User: The target is the ABC-type transport auxiliary lipoprotein component domain-containing protein from Gammaproteobacteria.

Target sequence: MSLGSRHLPALLLLLASLSACSVLPEAEPIHVYRLPGTPLQAQPASSRLDRALRIATPKADRMLGSARIAVVPEGNRISAYQGARWSDDAPTLLRDRLIAAFREDGRTASVSSDDNHLHADLELLGDLRGFHAEYVGGKPQVRVSLDVNLVHSTSQRVLASRRFEVRQSAGDERLDSVVAAFGAAGDQLSRQLVDWTLAQGGRLAGR

Starting nanobody: EVQLVESGGGLVQAGGSLRLSCVASGITLGDGYLAWYRQPPGNERDWVATIYGSSTKYADSVKGRFTVSRDNAKNTLYLQMNSLEPEDTATYYCWDLFRDIWGQGTLVTVSS

Predicted complex (target, then binder):
């Protein structure tokens, strides 16, 4: 009687704590999205960028720099879709889309990511300012905004700068349609960025 | 299981009123982004009204006639529809933006 009675409440508390772990709710499944893309048409042109180009992962704030699918339902309130995410952080997906765009275009001698320690003559450095859905009159559109510096790798001189901003309406309010609009916005921005970069390369070659 | 269920639709004379309800189960509506949409027969789905926190917004076609509200104690979204017109005839849907879930719809028919 003497020894067991003081330990019984502690044993019951320990057993109760073990049982509580078994009643935790299961996590809801999460839908994972790739950034969709339609390949750019190769450009039939005589002039080429005969330089090695590195594309850096854009810098972003905490919300835009994550795998969350960002939405601004109104004003300056930024949030994210629940139950869904990107397959990687949004800046990484955009960088990889841009690399693919330069390769699809075909006028750049070589294109690499900043994940590789490959030689580059030029770098594209970016600040991701927008990568989210917005709602205007109950209708969704996607905003992608990227501030870009084209940089000479060895001197670190900024050769040119530009802001790229694209807005793309979604087909309807469903997340699948919004994700398609992210893809279309990325494609449109990619086309503009590739053409701009090649134009800068033409000026460099004439010097 | 997560669901939104609309009710309160029916046949009403022009100039009449209806109150639609959207009851959530499996989730708490809270201060989320909730909206009413409608799909007229043979037409695309149109936005009607939105409530997000304390903010409400309305399509021009319903402004002044419809009121969106939320009762968190009942986990229910409402649409009060007054001065109904035949052009308001549609299936009405509720929607939770952040969860991307839709209700099944409730039919409203406004006769002249």
């Amino acid at each position: 009687m003497s020894l067991g009675s003081r330990h019984l409440p502690a044993l019951l508390l320990l057993l109760a704590s073990l049982s509580a772990c078994s009643v935790l709710p299961e996590a809801e499944p999460i839908h994972v999205y790739r950034l969709p893309g339609t390949p750019l048409q190769a450009q039939p042109a005589s002039s080429r960028l005969d330089r090695a180009l590195r594309i850096a992962t854009p810098k972003a704030d905490r919300m835009l720099g994550s795998a969350r699918i960002a939405v601004v339902p109104e004003g300056n309130r930024i949030s994210a879709y629940q139950g869904a995410r990107w397959s990687d952080d949004a800046p990484t997906l955009l960088r990889d889309r841009l690399i693919a765009a330069f390769r699809e275009d075909g006028r750049t001698a070589s294109v690499s990511s900043d994940d590789n320690h490959l030689h580059a003559d030029l770098e594209l450095l970016g600040d991701l300012r927008g990568f989210h859905a917005e709602y205007v009159g109950g209708k969704p559109q996607v905003r992608v905004s990227l501030d870009v510096n084209l940089v000479h790798s060895t001197s670190q001189r900024v050769l040119a700068s530009r802001r790229f901003e694209v807005r793309q309406s979604a087909g309807d309010e469903r997340l699948d349609s919004v994700v398609a609009a992210f893809g279309a916005a990325g494609d449109q921005l990619s086309r503009q960025l590739v053409d701009w970069t090649l134009a800068q390369g033409g000026r460099l070659a004439g010097r | 299981e997560v669901q939104l269920v609309e009710s309160g639709g029916g046949l009403v004379q022009a100039g009449g009123s209806l109150r639609l309800s959207c009851v959530a189960s499996g989730i708490t509506l809270g201060d989320g982004y909730l909206a009413w949409y409608r799909q007229p027969p043979g037409n695309e789905r149109d936005w009607v009204a939105t409530i997000y926190g304390s903010s409400t917004k309305y399509a021009d076609s319903v402004k002044g006639r419809f009121t969106v509200s939320r009762d968190n104690a009942k986990n229910t979204l409402y649409l009060q529809m007054n001065s109904l017109e035949p052009e308001d005839t549609a299936t009405y849907y509720c929607w939770d933006l952040f969860r991307d879930i839709w209700g099944q719809g409730t039919l409203v028919t406004v006769s002249s």

Model: All structures and binding effects here are computed, not measured.

User: Numbering each chain sequentially, take the binder's F to I at position 98, in CDR3. F98 contacts target V71, P73, S79 and Q82, with a backbone hydrogen bond to Q82. What is the predicted effect?

Model: Binding suffers greatly, with no reliable pose predicted. Isoleucine probably cannot cover the ring's broad patch.

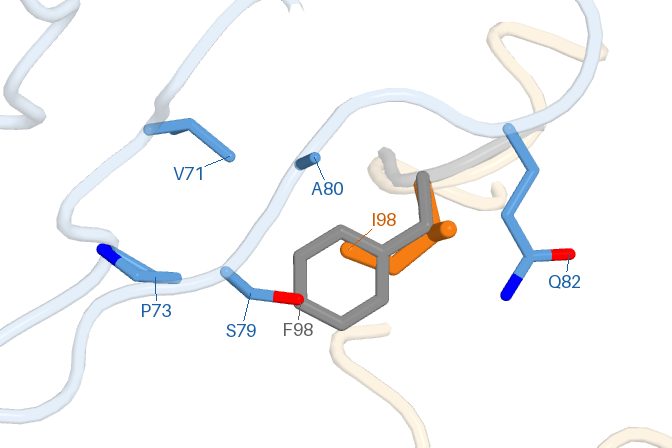
F to I at position 98, overlaid on the earlier pose by target V71, P73, S79 and Q82 (old side chain gray, new orange, target blue). Only one of the repeated predictions is pictured each time, with dashes for its possible hydrogen bonds; the text counts only contacts that most of the models share.

User: How would F to G at position 98, removing that ring, change engagement?

Model: Predicted engagement weakens sharply, again without a dependable pose. Glycine keeps the backbone groups, so those alone seem insufficient.

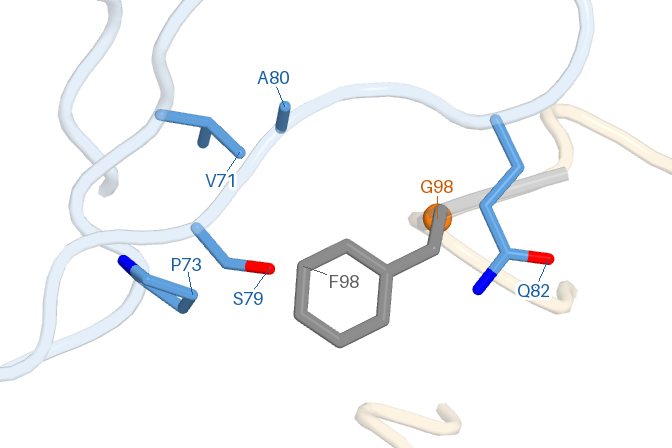
F to G at position 98, overlaid on the earlier pose by target V71, P73, S79 and Q82.

User: In CDR2, S55 hydrogen-bonds to target E74. Would S to A at position 55 improve on the reference, our best design so far?

Model: No, it is a large predicted setback, with an uncertain pose. Alanine lacks the hydroxyl that likely secures this acidic partner.

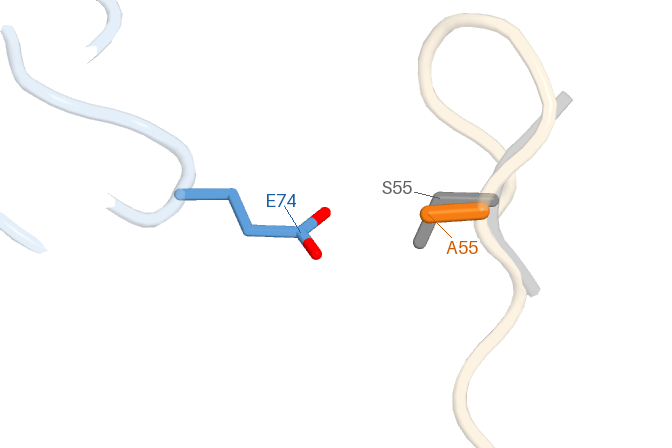
S to A at position 55, beside target E74.

User: Characterise Y to I at position 52, where the CDR2 tyrosine rests against target P73, E74 and R77.

Model: Predicted binding suffers. Isoleucine touches the same residues, and binder R45 gains a salt bridge to target E173, so the contacts leave the drop unexplained. A flat ring may fit better.

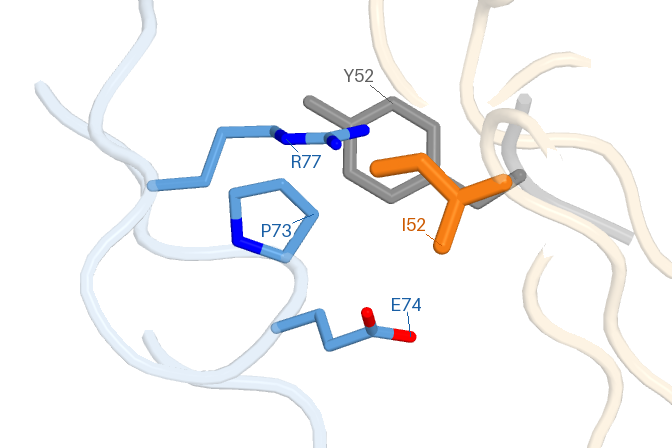
Y to I at position 52, beside target P73, E74 and R77.

User: D100 in CDR3 touches target L175 and hydrogen-bonds to its backbone. How would D to E at position 100 change engagement?

Model: It strengthens predicted engagement and becomes the reference. Glutamate keeps both contacts and reaches target Y81, probably through its extra length. The R45 salt bridge appears here too.

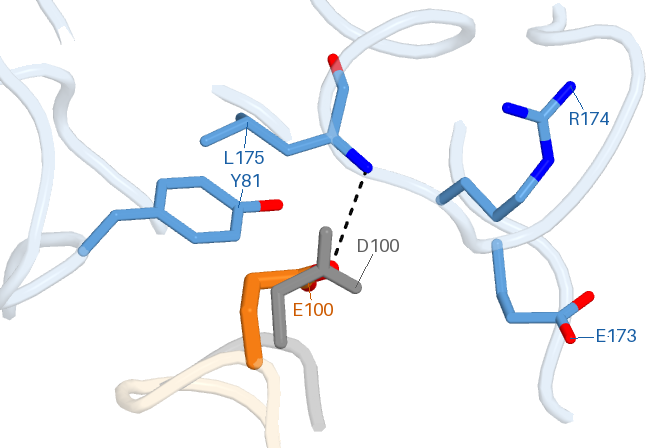
D to E at position 100, beside target Y81, E173, R174 and L175.

User: Y33 in CDR1 lies against target P73. Would Y to F at position 33 be an improvement?

Model: No, a predicted setback. The P73 contact remains, so the missing hydroxyl may matter, though the contacts do not show how.

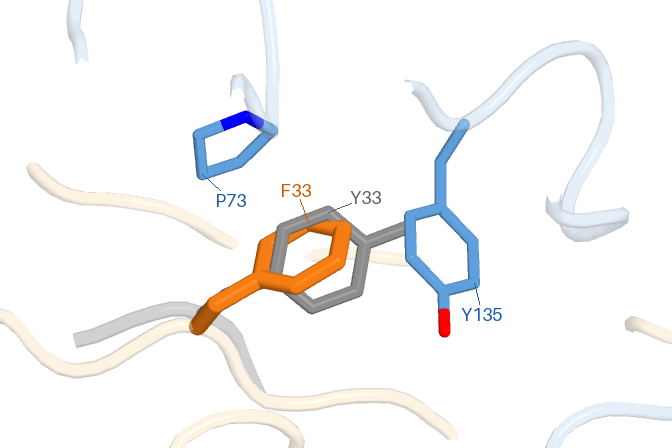
Y to F at position 33, beside target P73 and Y135.

User: Characterise L to I at position 97, where the CDR3 leucine touches target V71, Y81 and Y135.

Model: Predicted binding improves, making this the reference. Isoleucine touches only Y135, and binder E100 loses its hydrogen bond to L175. The contacts do not explain the gain; branching nearer the backbone might steady the loop.

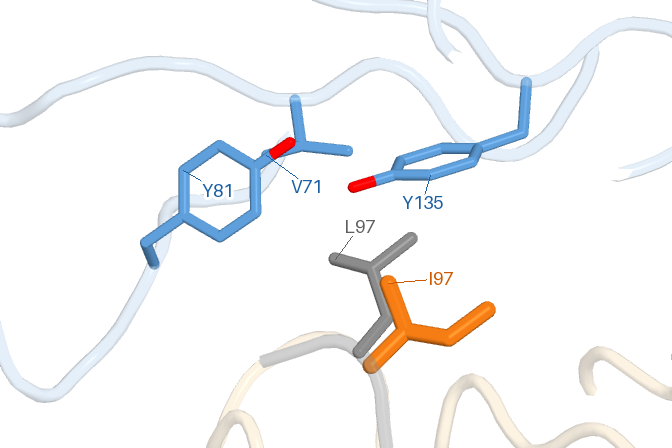
L to I at position 97, beside target V71, Y81 and Y135.

User: Y52 now meets target P73 and R77, hydrogen-bonding to the latter. What does Y to S at position 52 do to engagement?

Model: It weakens in the prediction. Serine bonds to R77 but loses the packing, and binder E100 leaves target Y81. Binder D31, R99 and E100 gain hydrogen bonds, which apparently cannot make up for the ring.

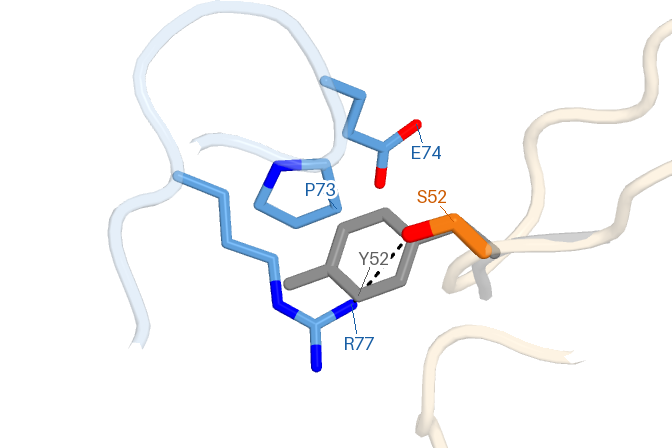
Y to S at position 52, beside target P73, E74 and R77.

User: R99 in CDR3 only grazes target Q82. Would R to E at position 99 beat the reference?

Model: No, it is a severe predicted setback, with no trustworthy pose. So light a contact hardly explains that, but the reversed charge may be unwelcome near the target's acidic residues.

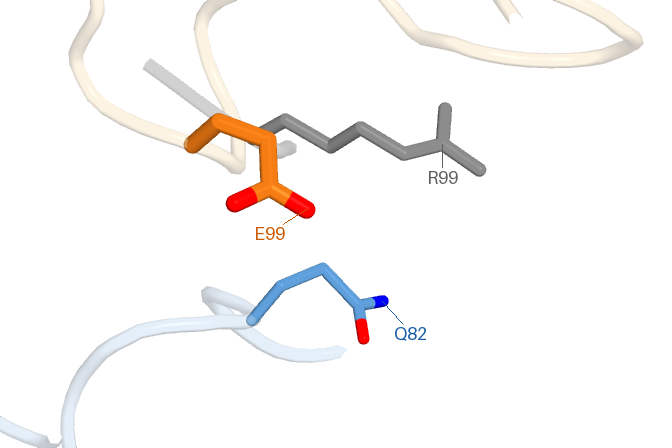
R to E at position 99, beside target Q82.

User: Characterise S to Q at position 55, replacing the serine bonded to target E74.

Model: Predicted binding suffers. Glutamine touches E74 without the hydrogen bond, although binder E100 regains its bond to L175. The spacing seems to suit a short donor.

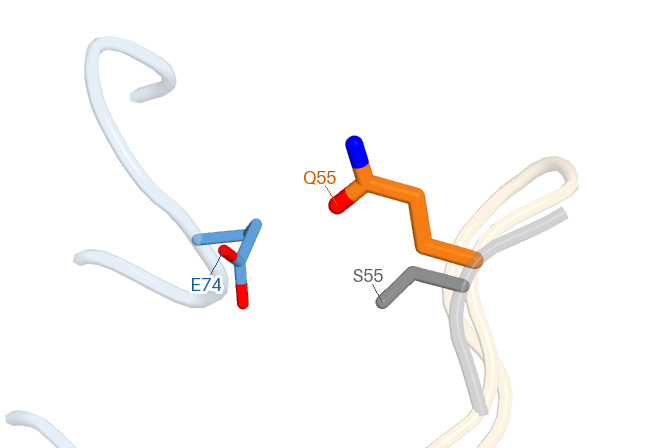
S to Q at position 55, beside target E74.

User: I97 sits against target Y135. How would I to A at position 97 change engagement?

Model: Predicted engagement falls steeply, and the pose is unresolved. A methyl group is probably too small to pack against that ring.

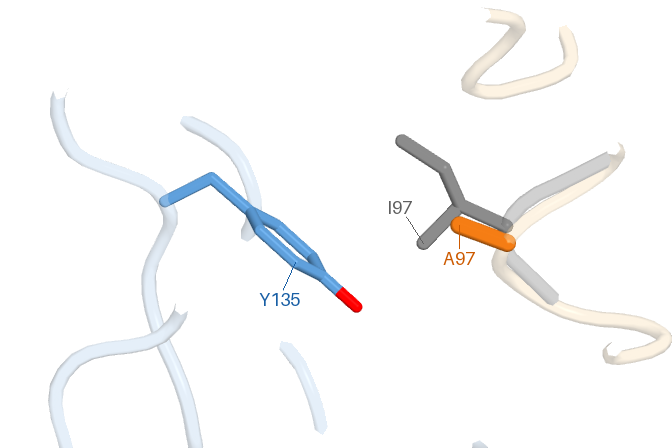
I to A at position 97, beside target Y135.

User: Would I to T at position 97, at that same Y135 contact, improve the binder?

Model: No, another large predicted setback without a reliable pose. Threonine branches like isoleucine but is smaller and polar, suggesting the site needs hydrophobic bulk.

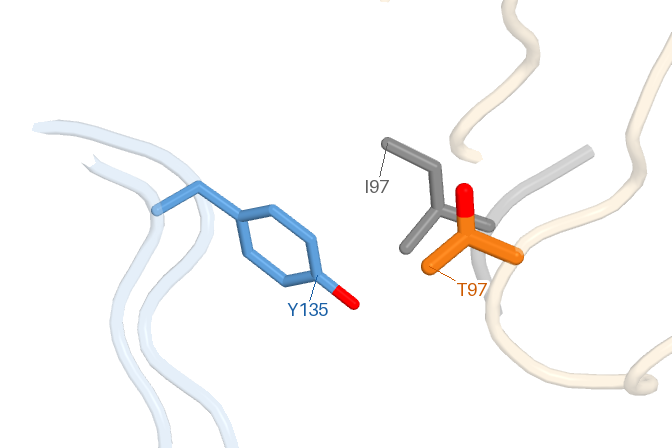
I to T at position 97, beside target Y135.

User: Characterise Y to T at position 52, replacing the tyrosine against target P73 and R77.

Model: Predicted binding suffers badly, and the pose is in doubt. Losing the ring likely contributes, but why threonine fares worse than serine or isoleucine is unclear.

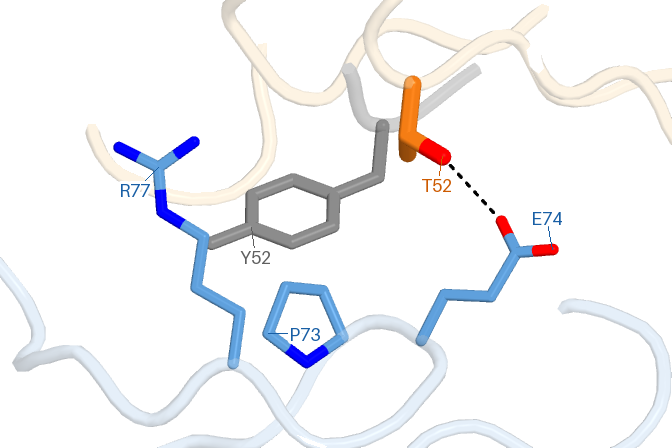
Y to T at position 52, beside target P73, E74 and R77.

User: Y33 now touches target P73 and Y135. How would Y to I at position 33 affect engagement?

Model: It weakens greatly in the prediction, with no convincing pose. Phenylalanine cost less, so an aromatic face probably matters against these two rings.

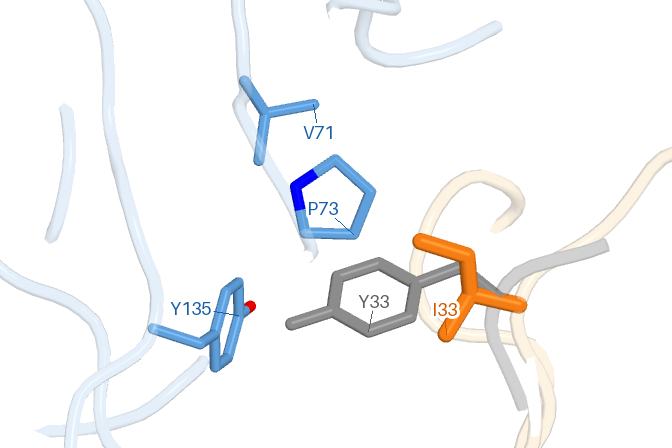
Y to I at position 33, beside target V71, P73 and Y135.

User: W95 in CDR3 just brushes target E173. Would W to F at position 95 improve on the reference?

Model: Yes, a predicted improvement, and it is carried forward. Phenylalanine settles against E173, while binder R99 gains a hydrogen bond to target Q82 and E100 one to the L175 backbone. The smaller ring may let the loop seat better.

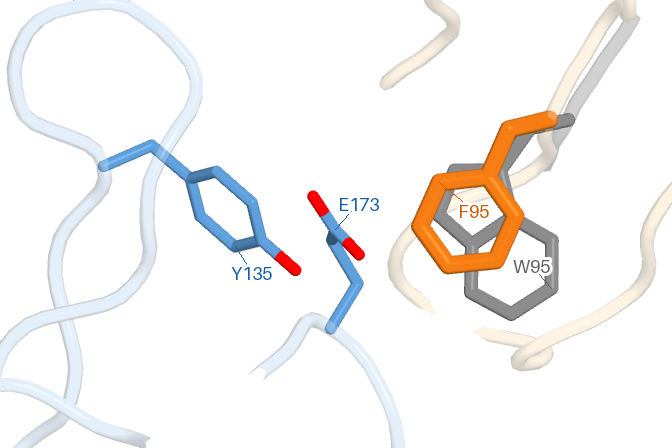
W to F at position 95, beside target Y135 and E173.

User: Characterise Y to F at position 33 in this new reference, where Y33 contacts target V71, P73 and Y135.

Model: Predicted binding suffers again. Phenylalanine keeps P73 and Y135 but loses V71, and binder E100 leaves target Y81. The hydroxyl may help position the ring.

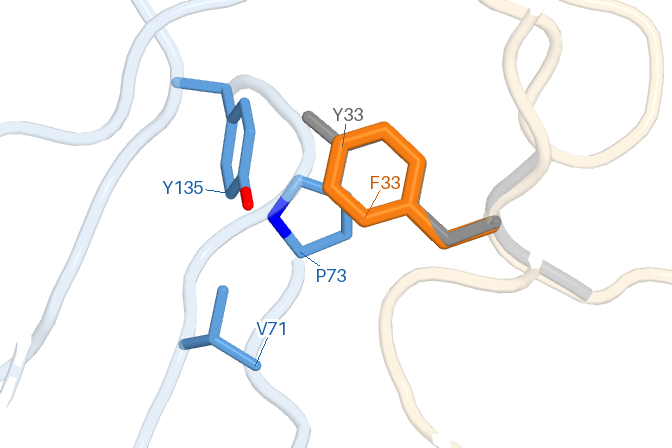
Y to F at position 33, beside target V71, P73 and Y135.

User: E100 touches target Y81 and L175, bonding to the L175 backbone. How would E to Y at position 100 change engagement?

Model: Predicted engagement strengthens, and this variant becomes the reference. Tyrosine touches both residues and bonds to the target's Q82 backbone instead. Its ring plausibly suits these hydrophobic neighbours better than a carboxylate does.

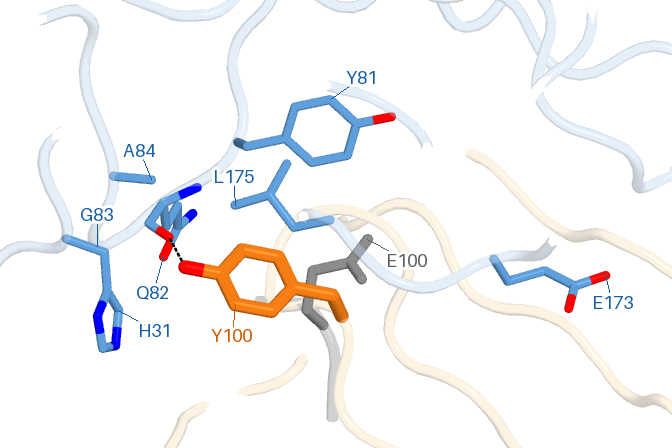
E to Y at position 100, beside target Y81, Q82 and L175.

User: F98 still contacts target V71, P73, S79 and Q82. Would F to V at position 98 be an improvement?

Model: No, a large predicted setback. Valine keeps only the backbone bond to Q82. Binder Y33 loses target V71, F95 loses E173, and R99 loses its Q82 bond, though Y100 gains contact with R174 and a bond to the L175 backbone. The ring appears to anchor its neighbours too.

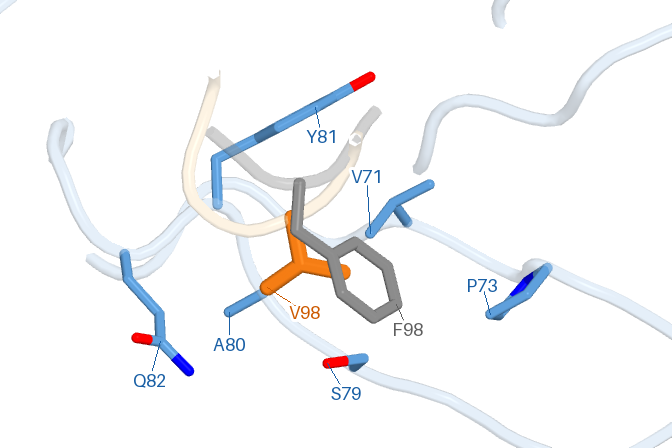
F to V at position 98, beside target V71, P73, S79 and Q82.

User: Which design comes out best?

Model: The one with W to F at position 95, L to I at position 97 and D to Y at position 100, reached through glutamate. Its predicted binding is far better than the starting design's, and its interface is modelled with confidence.

Final sequence: EVQLVESGGGLVQAGGSLRLSCVASGITLGDGYLAWYRQPPGNERDWVATIYGSSTKYADSVKGRFTVSRDNAKNTLYLQMNSLEPEDTATYYCFDIFRYIWGQGTLVTVSS

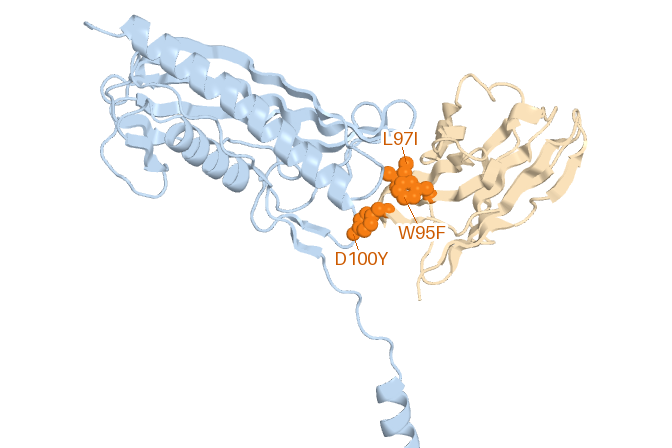
The final complex, with the target pale blue, the binder pale orange and the changed side chains as orange spheres.

User: What does this target want from a binder?

Model: The predictions favor aromatic rings around the target loop bearing P73. Binder F98 covers V71, P73, S79 and Q82. Y33 meets V71, P73 and Y135, with a hydrogen bond to the P73 backbone that may explain the preference for tyrosine. Y52 lies against P73, E74 and R77, and nearby S55 gives E74 a short hydrogen-bond donor.

In CDR3, they also favor phenylalanine at 95 against target E173, hydrophobic isoleucine at 97 against Y135, arginine at 99 bonding to Q82, and tyrosine at 100 against Y81 and L175. Binder framework residues Y37, W47 and W102 cover target G137, G138 and E173, though no substitution tests them.

They argue against losing the rings at 33, 52 or 98, removing the hydroxyl at 33 or 55, placing a small or polar residue at 97, and reversing the charge at 99.